Side-chain replacements in a nanobody against a DUF5675 domain

A phenylalanine lies on one strand of the site examined here, among tyrosine, histidine and charged side chains. The target is a bacterial DUF5675 domain-containing protein, and the binder is a nanobody. All structures and binding effects below come from computation rather than measurement.

Target sequence: MKRYVNIFRTKRSDHGTEGILSVGNFSCFTLELPWKDNQPNISCIPEGTYPVSIRISPKYNKVYHVSNVEGRKHILIHSGNLAGNVSKGLKTHVQGCILLGKYRGILVNQKAVLYSRPTVSAFMLFLDFEPFELIIHEAF

Starting nanobody: EVQLVESGGGQVETGGSLRLSCQASGSTRKLIVEAWFRQRPGKEREFVATIQYPDGYPTYGSSVKGRFTISRDNAKSTVYLQMNSLKPEDTAVYYCYAKRSKKNSWGQGTQVTVSS

Computed backbone of the complex, before any changes:
Amino acid sequence: MKRYVNIFRTKRSDHGTEGILSVGNFSCFTLELPWKDNQPNISCIPEGTYPVSIRISPKYNKVYHVSNVEGRKHILIHSGNLAGNVSKGLKTHVQGCILLGKYRGILVNQKAVLYSRPTVSAFMLFLDFEPFELIIHEAF
Amino acid sequence: EVQLVESGGGQVETGGSLRLSCQASGSTRKLIVEAWFRQRPGKEREFVATIQYPDGYPTYGSSVKGRFTISRDNAKSTVYLQMNSLKPEDTAVYYCYAKRSKKNSWGQGTQVTVSS
């Protein structure tokens, strides 16, 4: 049986694309870069359905990798707090990856997700590191 | 495509209950997820609850967990939101949402008003 994980993007700004991840009884907040026409390194990825599986990363060890994104590579679901518009001088911890957090908050005068590392760990454990289909919804 | 029609909104006193319905029609065979969102006065749209296919597992927003229950009647192609222990801050327009393959659908919204 194929497992579906949903991300509902609910707000966009120069501080990032804010969303909510849900699967079964698990939910958390997401943060991605603003939409910049799918340009590598500066944009969140398009809405759509993507296969996701575990990869080994030197930085993150076991990490979920989002595949089949047109024109993009190395899209991960990982820990971090900020995903701001760098062309406007805002900070980012990602170049297209998806950040998870238990809380929304403010860091360095930017919208952020908080408690990211424990949230990513809880997410991966909830799924028992199994592959899944990610559905990204523009729910503005 | 999928068309969604909400019903069951109205006015209720604090502590009361309402049950919202979202009837889906059209090409409903390949639904992946259905959800409820709401927009409170002066606020952005926020997530309330989801129900996933095929396992029917629900997810809830933190402000409604323990008070709201999402469920589905497959024979009627209808998703419900049972809202108990209502508070004035639950006053909002509630929107049904559905995803099938590559298409999203939104309902028209139904007003819920909780008076103190």

Numbering is sequential along each chain and follows no antibody scheme. Replacements are always in the binder, and each variant is built on the current lead and compared with it. The first lead is the starting design, which has no reliably modelled binding position.

The first variant, Y97E, replaces a CDR3 tyrosine whose contacts are therefore unknown. When it is introduced, the predicted complex is weaker. The variant also lacks a reliable position, so contacts offer no explanation.

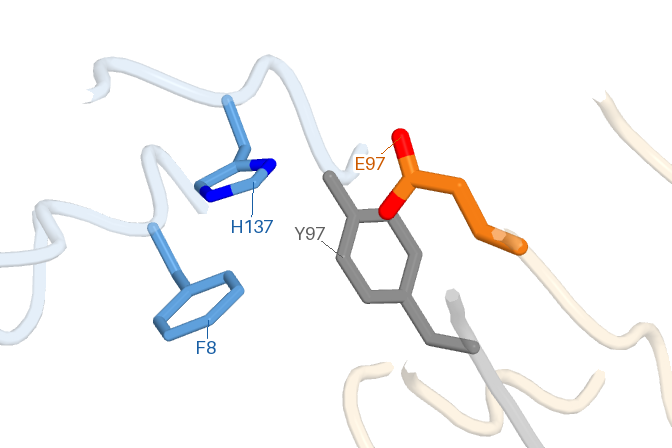
Y97E near target Phe8 and His137, with the old side chain gray, the new one orange and target residues blue. Each close-up shows one of several predicted models, with close polar atoms joined by dashes; the description keeps to bonds found in a majority of the models.

T50L and Y53N in CDR2 come with Y97L and N104D in CDR3, again at positions without assignable contacts. Under these replacements, predicted affinity moves downward. Placement remains uncertain, and no single change can be blamed.

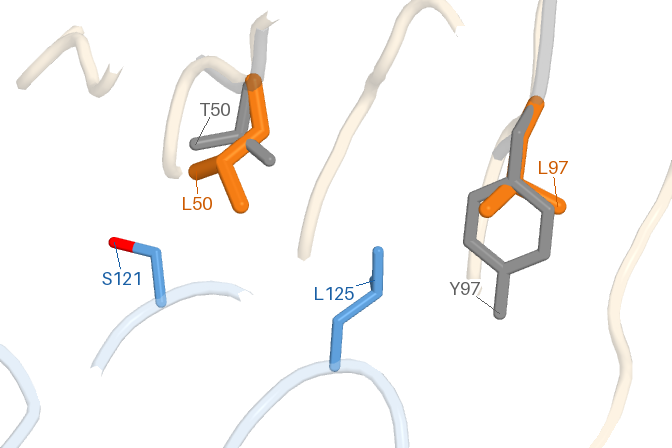
Y97L and T50L with target Ser121 and Leu125, the old binder overlaid on the new pose.

V33L lengthens a CDR1 side chain that has no defined partner so far. This variant is predicted to perform better than the starting design and becomes the current lead. The binder now takes a defined position, with Leu33 against target Phe8 and His137. The extra nonpolar reach may help it settle on these rings.

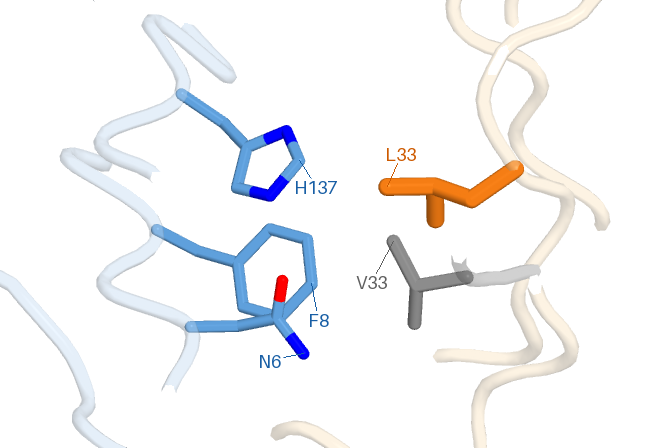
V33L with target Asn6, Phe8 and His137.

The next variant combines L33Y, T50S, Y57H and K99R. In the lead, Leu33 and Thr50 both rest on target Phe8, Tyr57 grazes target Arg3, Tyr4 and Gly24, and Lys99 forms a salt bridge with target Glu47. In the model, the set strongly disfavors complex formation. The binding position is lost, possibly through disturbed packing around Phe8, although no replacement is isolated.

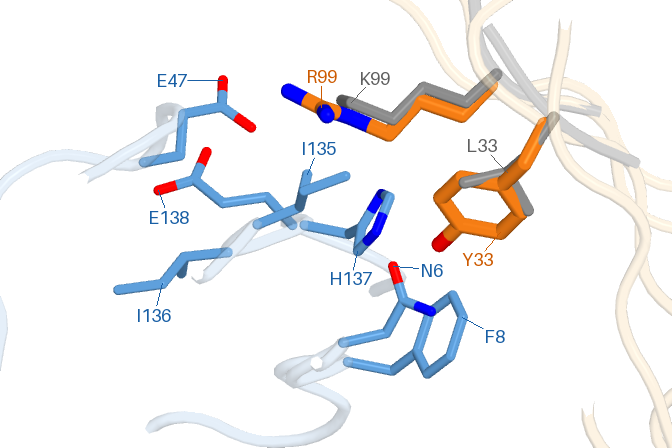
L33Y and K99R overlaid on the earlier pose, with target Phe8, Glu47 and His137.

Q52L replaces a CDR2 glutamine that lies against target Tyr4 and hydrogen-bonds to target Asn6. With this change, the predicted complex is much weaker and has no dependable arrangement. Leucine cannot make that hydrogen bond, on which this particular lead may rely.

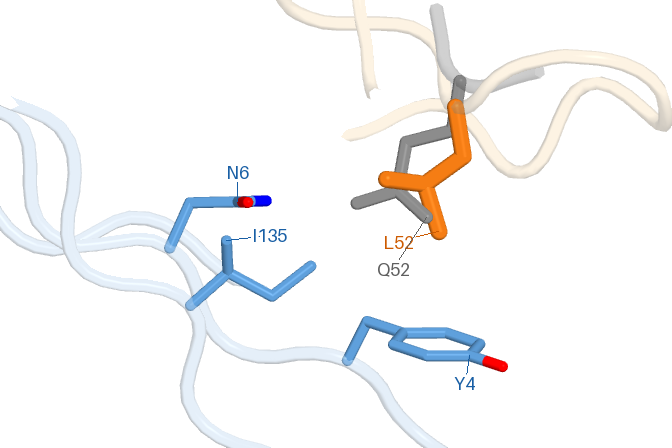
Q52L with target Tyr4, Asn6 and Ile135.

L33A, Y57R, Y97H and N104R come together. Besides the contacts of Leu33 and Tyr57, they involve Tyr97, which rests on target Ala139, and Asn104, which hydrogen-bonds to the backbone of target Glu138. Computed affinity falls sharply. The binder is no longer clearly placed, perhaps because several nonpolar contacts are weakened at once.

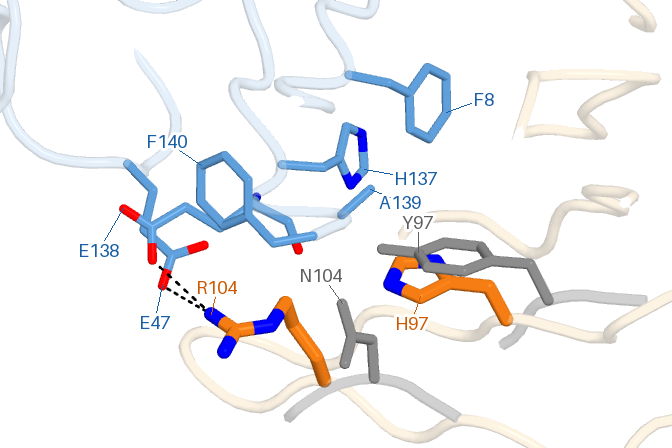
N104R and Y97H near target Glu138, Ala139 and Phe140.

K102Q removes the charge from a CDR3 lysine that only brushes target Glu47. The variant is predicted to perform on par with the current lead and is not kept. Gln102 makes the same marginal contact, suggesting that the charge contributes little here.

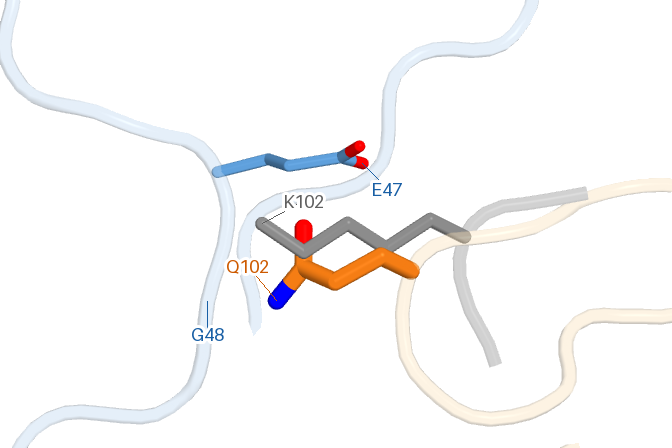
K102Q with target Glu47 and Gly48.

N104Y puts an aromatic ring in place of the CDR3 asparagine bonded to the target's Glu138 backbone. It is predicted to strongly favor complex formation and is carried forward. Tyr104 lies against target Glu138 and Ala139, while binder Tyr97 takes over the backbone hydrogen bond. Binder Lys99 gains a hydrogen bond to target His137, and binder Lys102 packs against target Glu47. The ring probably helps seat the whole loop along the target's C-terminal stretch.

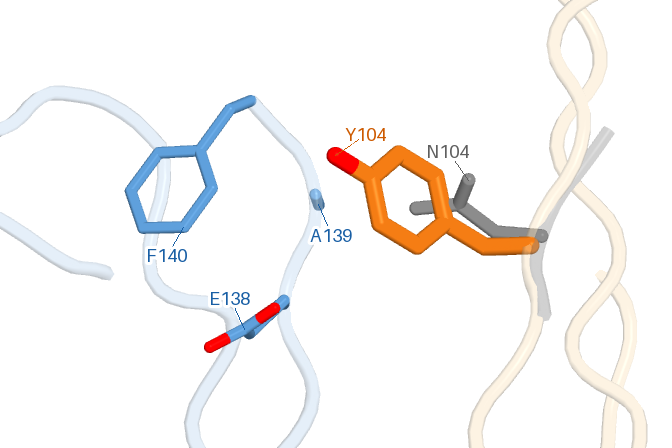
N104Y with target Glu138, Ala139 and Phe140.

Q52L is now tested in this lead, where Gln52 still hydrogen-bonds to target Asn6. The predicted complex is essentially no different, and the lead stays. Leu52 trades the bond for contact with target Tyr4. The contrast with its earlier result suggests that the anchoring from Tyr104 makes the bond dispensable.

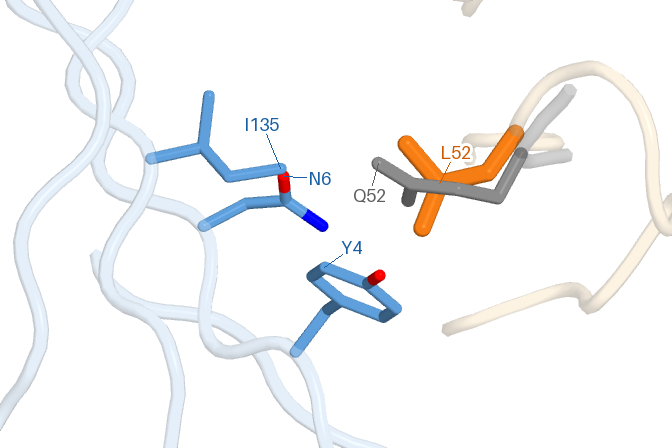
Q52L in the Tyr104 background, with target Tyr4, Asn6 and Ile135.

Another variant joins L33F, Q52L, T59V and Y104F. Leu33, Gln52 and Tyr104 have the contacts just described, while CDR2 Thr59 hydrogen-bonds to target Ser22 and lies over target Val23 and Gly24. Predicted affinity drops steeply, and no reliable arrangement remains. Since Q52L alone is tolerated, crowding at position 33 or the loss of a hydroxyl at 59 or 104 may be responsible.

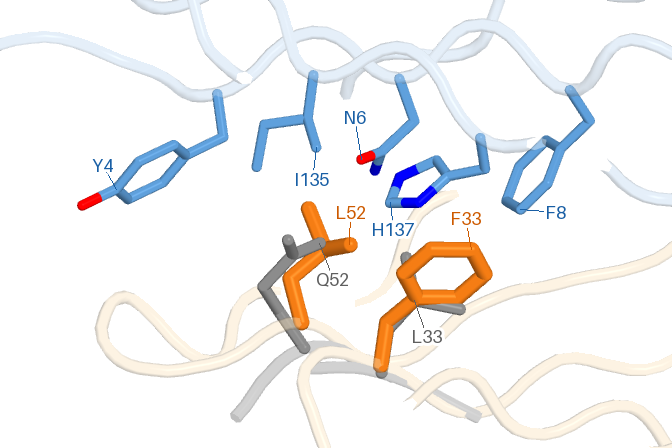
L33F and Q52L overlaid on the earlier pose, with target Tyr4, Asn6, Phe8 and His137.

D55Q replaces a CDR2 aspartate that makes no persistent contact. In the prediction, the variant performs about as well as the current lead, which is retained. Gln55 just reaches target Tyr4, apparently too lightly to matter.

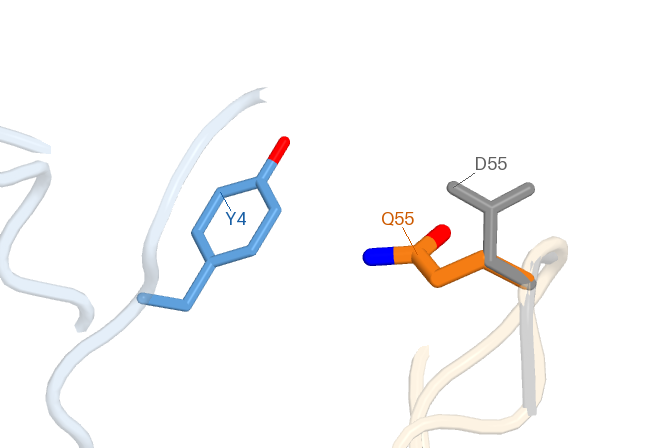
D55Q with target Tyr4.

I32S, L33V, Q52L and D55Q are then combined. Beforehand, CDR1 Ile32 skims target His137, Leu33 rests on target Phe8 and His137, Gln52 bonds to target Asn6, and Asp55 is free. The combination is predicted to favor complex formation and becomes the lead. Ser32 has no lasting contact, while Val33, the original residue, keeps both ring contacts. Leu52 fits against target Tyr4, Asn6 and Ile135, Gln55 packs and hydrogen-bonds with Tyr4, and binder Lys99 adds packing on His137. Q52L and D55Q are each neutral alone, so the changes may cooperate, but their shares cannot be separated.

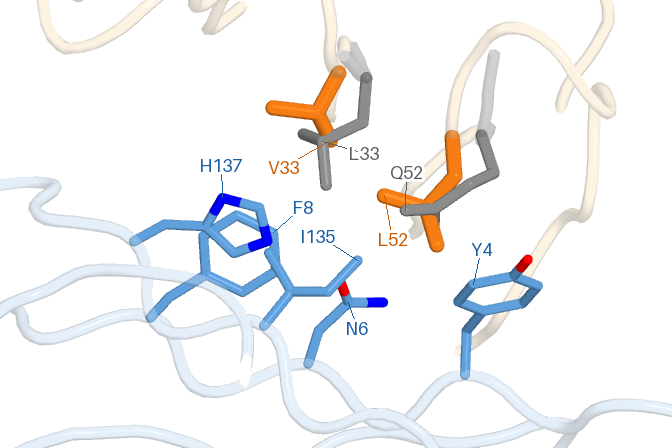
Q52L and L33V with target Tyr4, Asn6, Phe8, Ile135 and His137.

T50F enlarges the CDR2 threonine that sits on target Phe8. When it is introduced, the modelled complex is much weaker. Phe50 reaches target Asn6, Phe8 and Ser22, but binder Phe47 leaves Phe8, binder Tyr57 leaves Tyr4, and binder Thr59 loses its bond to Ser22. The bulky ring appears to displace its neighbors from the target.

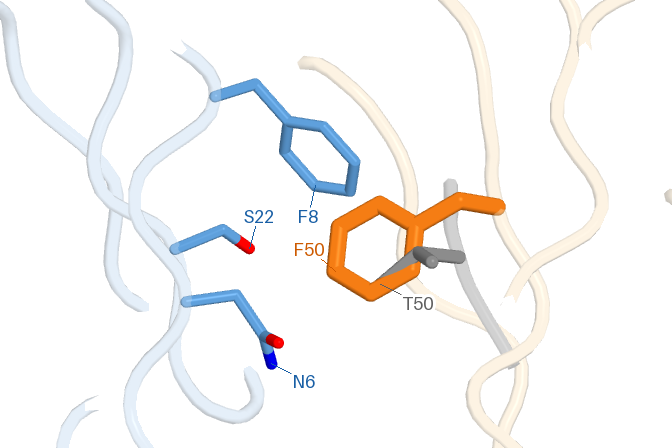
T50F with target Asn6, Phe8 and Ser22.

Y97R replaces a tyrosine that now contacts target Phe8, Glu138 and Ala139 and bonds to the Glu138 backbone. Computed affinity moves far downward, and the binder loses its defined position. A flexible, charged chain is probably a poor substitute for a ring that offers both packing and a well-placed hydroxyl.

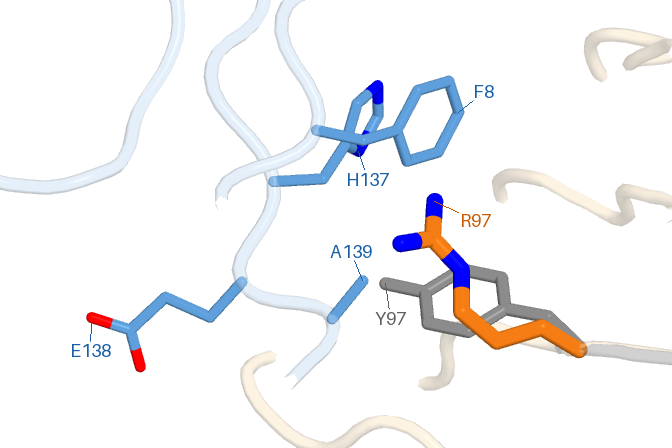
Y97R overlaid on the earlier pose, with target Phe8, His137, Glu138 and Ala139.

P54K changes a CDR2 proline with no regular target partner. The variant is predicted to perform on par with the current lead and is not adopted. Lys54 also stays clear of the target, and binder Leu52 loses its contact with target Asn6 at no evident cost.

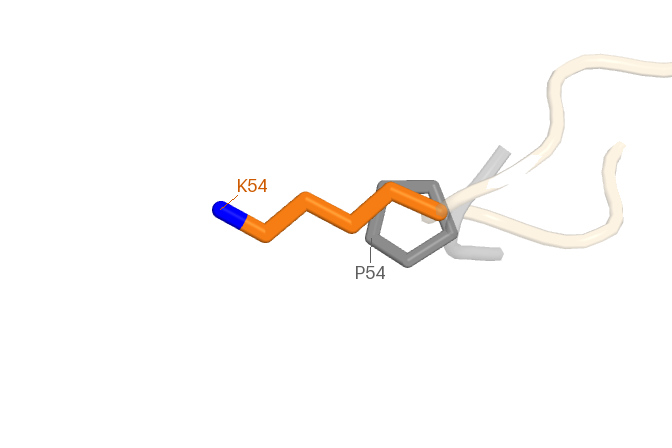
P54K, with no target residue close enough to be drawn.

K99H replaces the CDR3 lysine that both packs and hydrogen-bonds with target His137. It is predicted to strongly disfavor complex formation. His99 bonds to target Glu47 instead, binder Tyr104 loses a hydrogen bond to the backbone of target Phe140, and Leu52 again leaves Asn6. The new bond apparently cannot make up for the loosened hold on the target's C-terminal stretch.

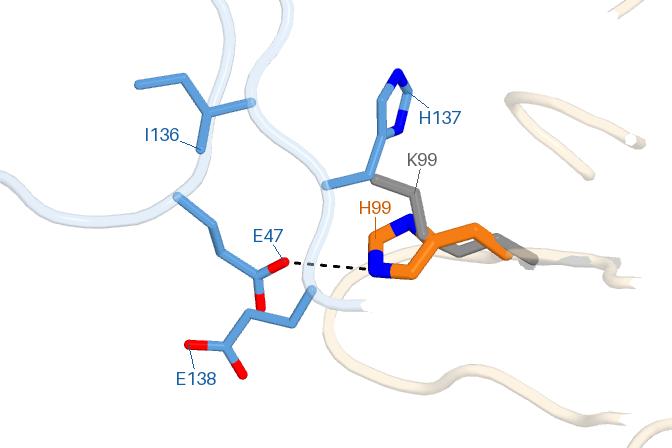
K99H with target Glu47, Ile136, His137 and Glu138.

K99T puts a short polar side chain in place of the same His137-bound lysine. The predicted complex is weaker. Thr99 scarcely reaches target His137, and the same contacts of binder Tyr104 and Leu52 disappear. Both single replacements suggest that lysine's long chain and terminal amine suit this position.

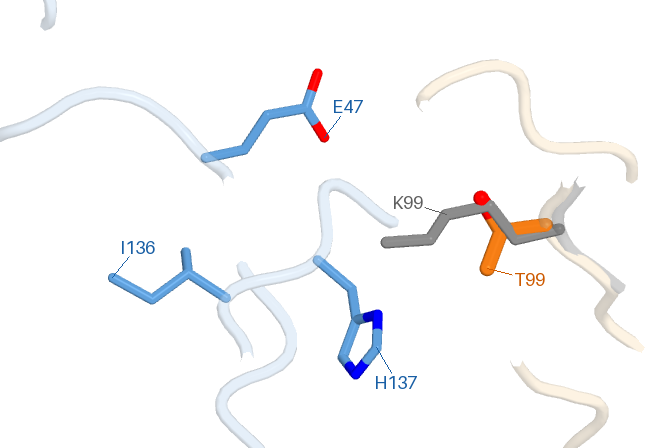
K99T with target Glu47, Ile136 and His137.

L52Y, Y97V, K102Y and Y104H are introduced together. They replace the leucine beside target Tyr4, Asn6 and Ile135, the lysine against target Glu47, and both tyrosines on target Glu138 and Ala139. Predicted affinity moves sharply downward, with no reliable placement. Losing both tyrosines is a plausible cause, though the individual effects are unresolved.

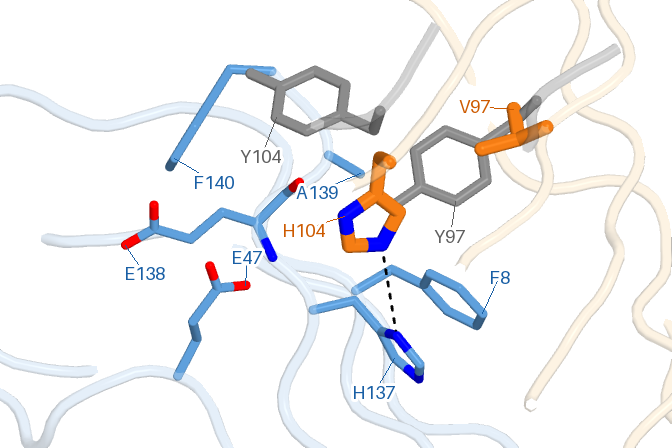
Y104H and Y97V with target Phe8, Glu138, Ala139 and Phe140.

The best design overall carries I32S, Q52L, D55Q and N104Y, with position 33 back at valine. It has a confidently modelled interface and is predicted to bind far better than the starting design.

Final sequence: EVQLVESGGGQVETGGSLRLSCQASGSTRKLSVEAWFRQRPGKEREFVATILYPQGYPTYGSSVKGRFTISRDNAKSTVYLQMNSLKPEDTAVYYCYAKRSKKYSWGQGTQVTVSS

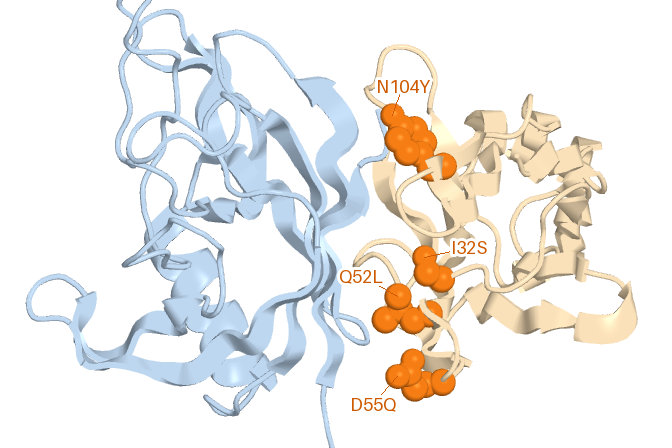
The final complex, with the target pale blue, the binder pale orange and side chains that differ from the start as orange spheres.

The predictions favor a binder that surrounds target Phe8 with compact side chains at 33, 35 and 50 and aromatic rings at 37, 47 and 97. Along target His137 to Phe140, they favor Tyr97 and Tyr104, which combine packing with hydrogen bonds to the backbone, and Lys99 reaching His137. Around target Tyr4, Leu52 and Gln55 suit the site as part of a combined change, with leucine tolerated only once Tyr104 is present. Binder Thr59 bonds to target Ser22, and framework Glu44 forms modelled salt bridges with target Lys11 and Arg104, although neither is varied alone. Binder positions 54 and 102 accept the single replacements tried. The predictions argue against a bulky ring at 50, a charged residue at 97, and shorter substitutes for Lys99.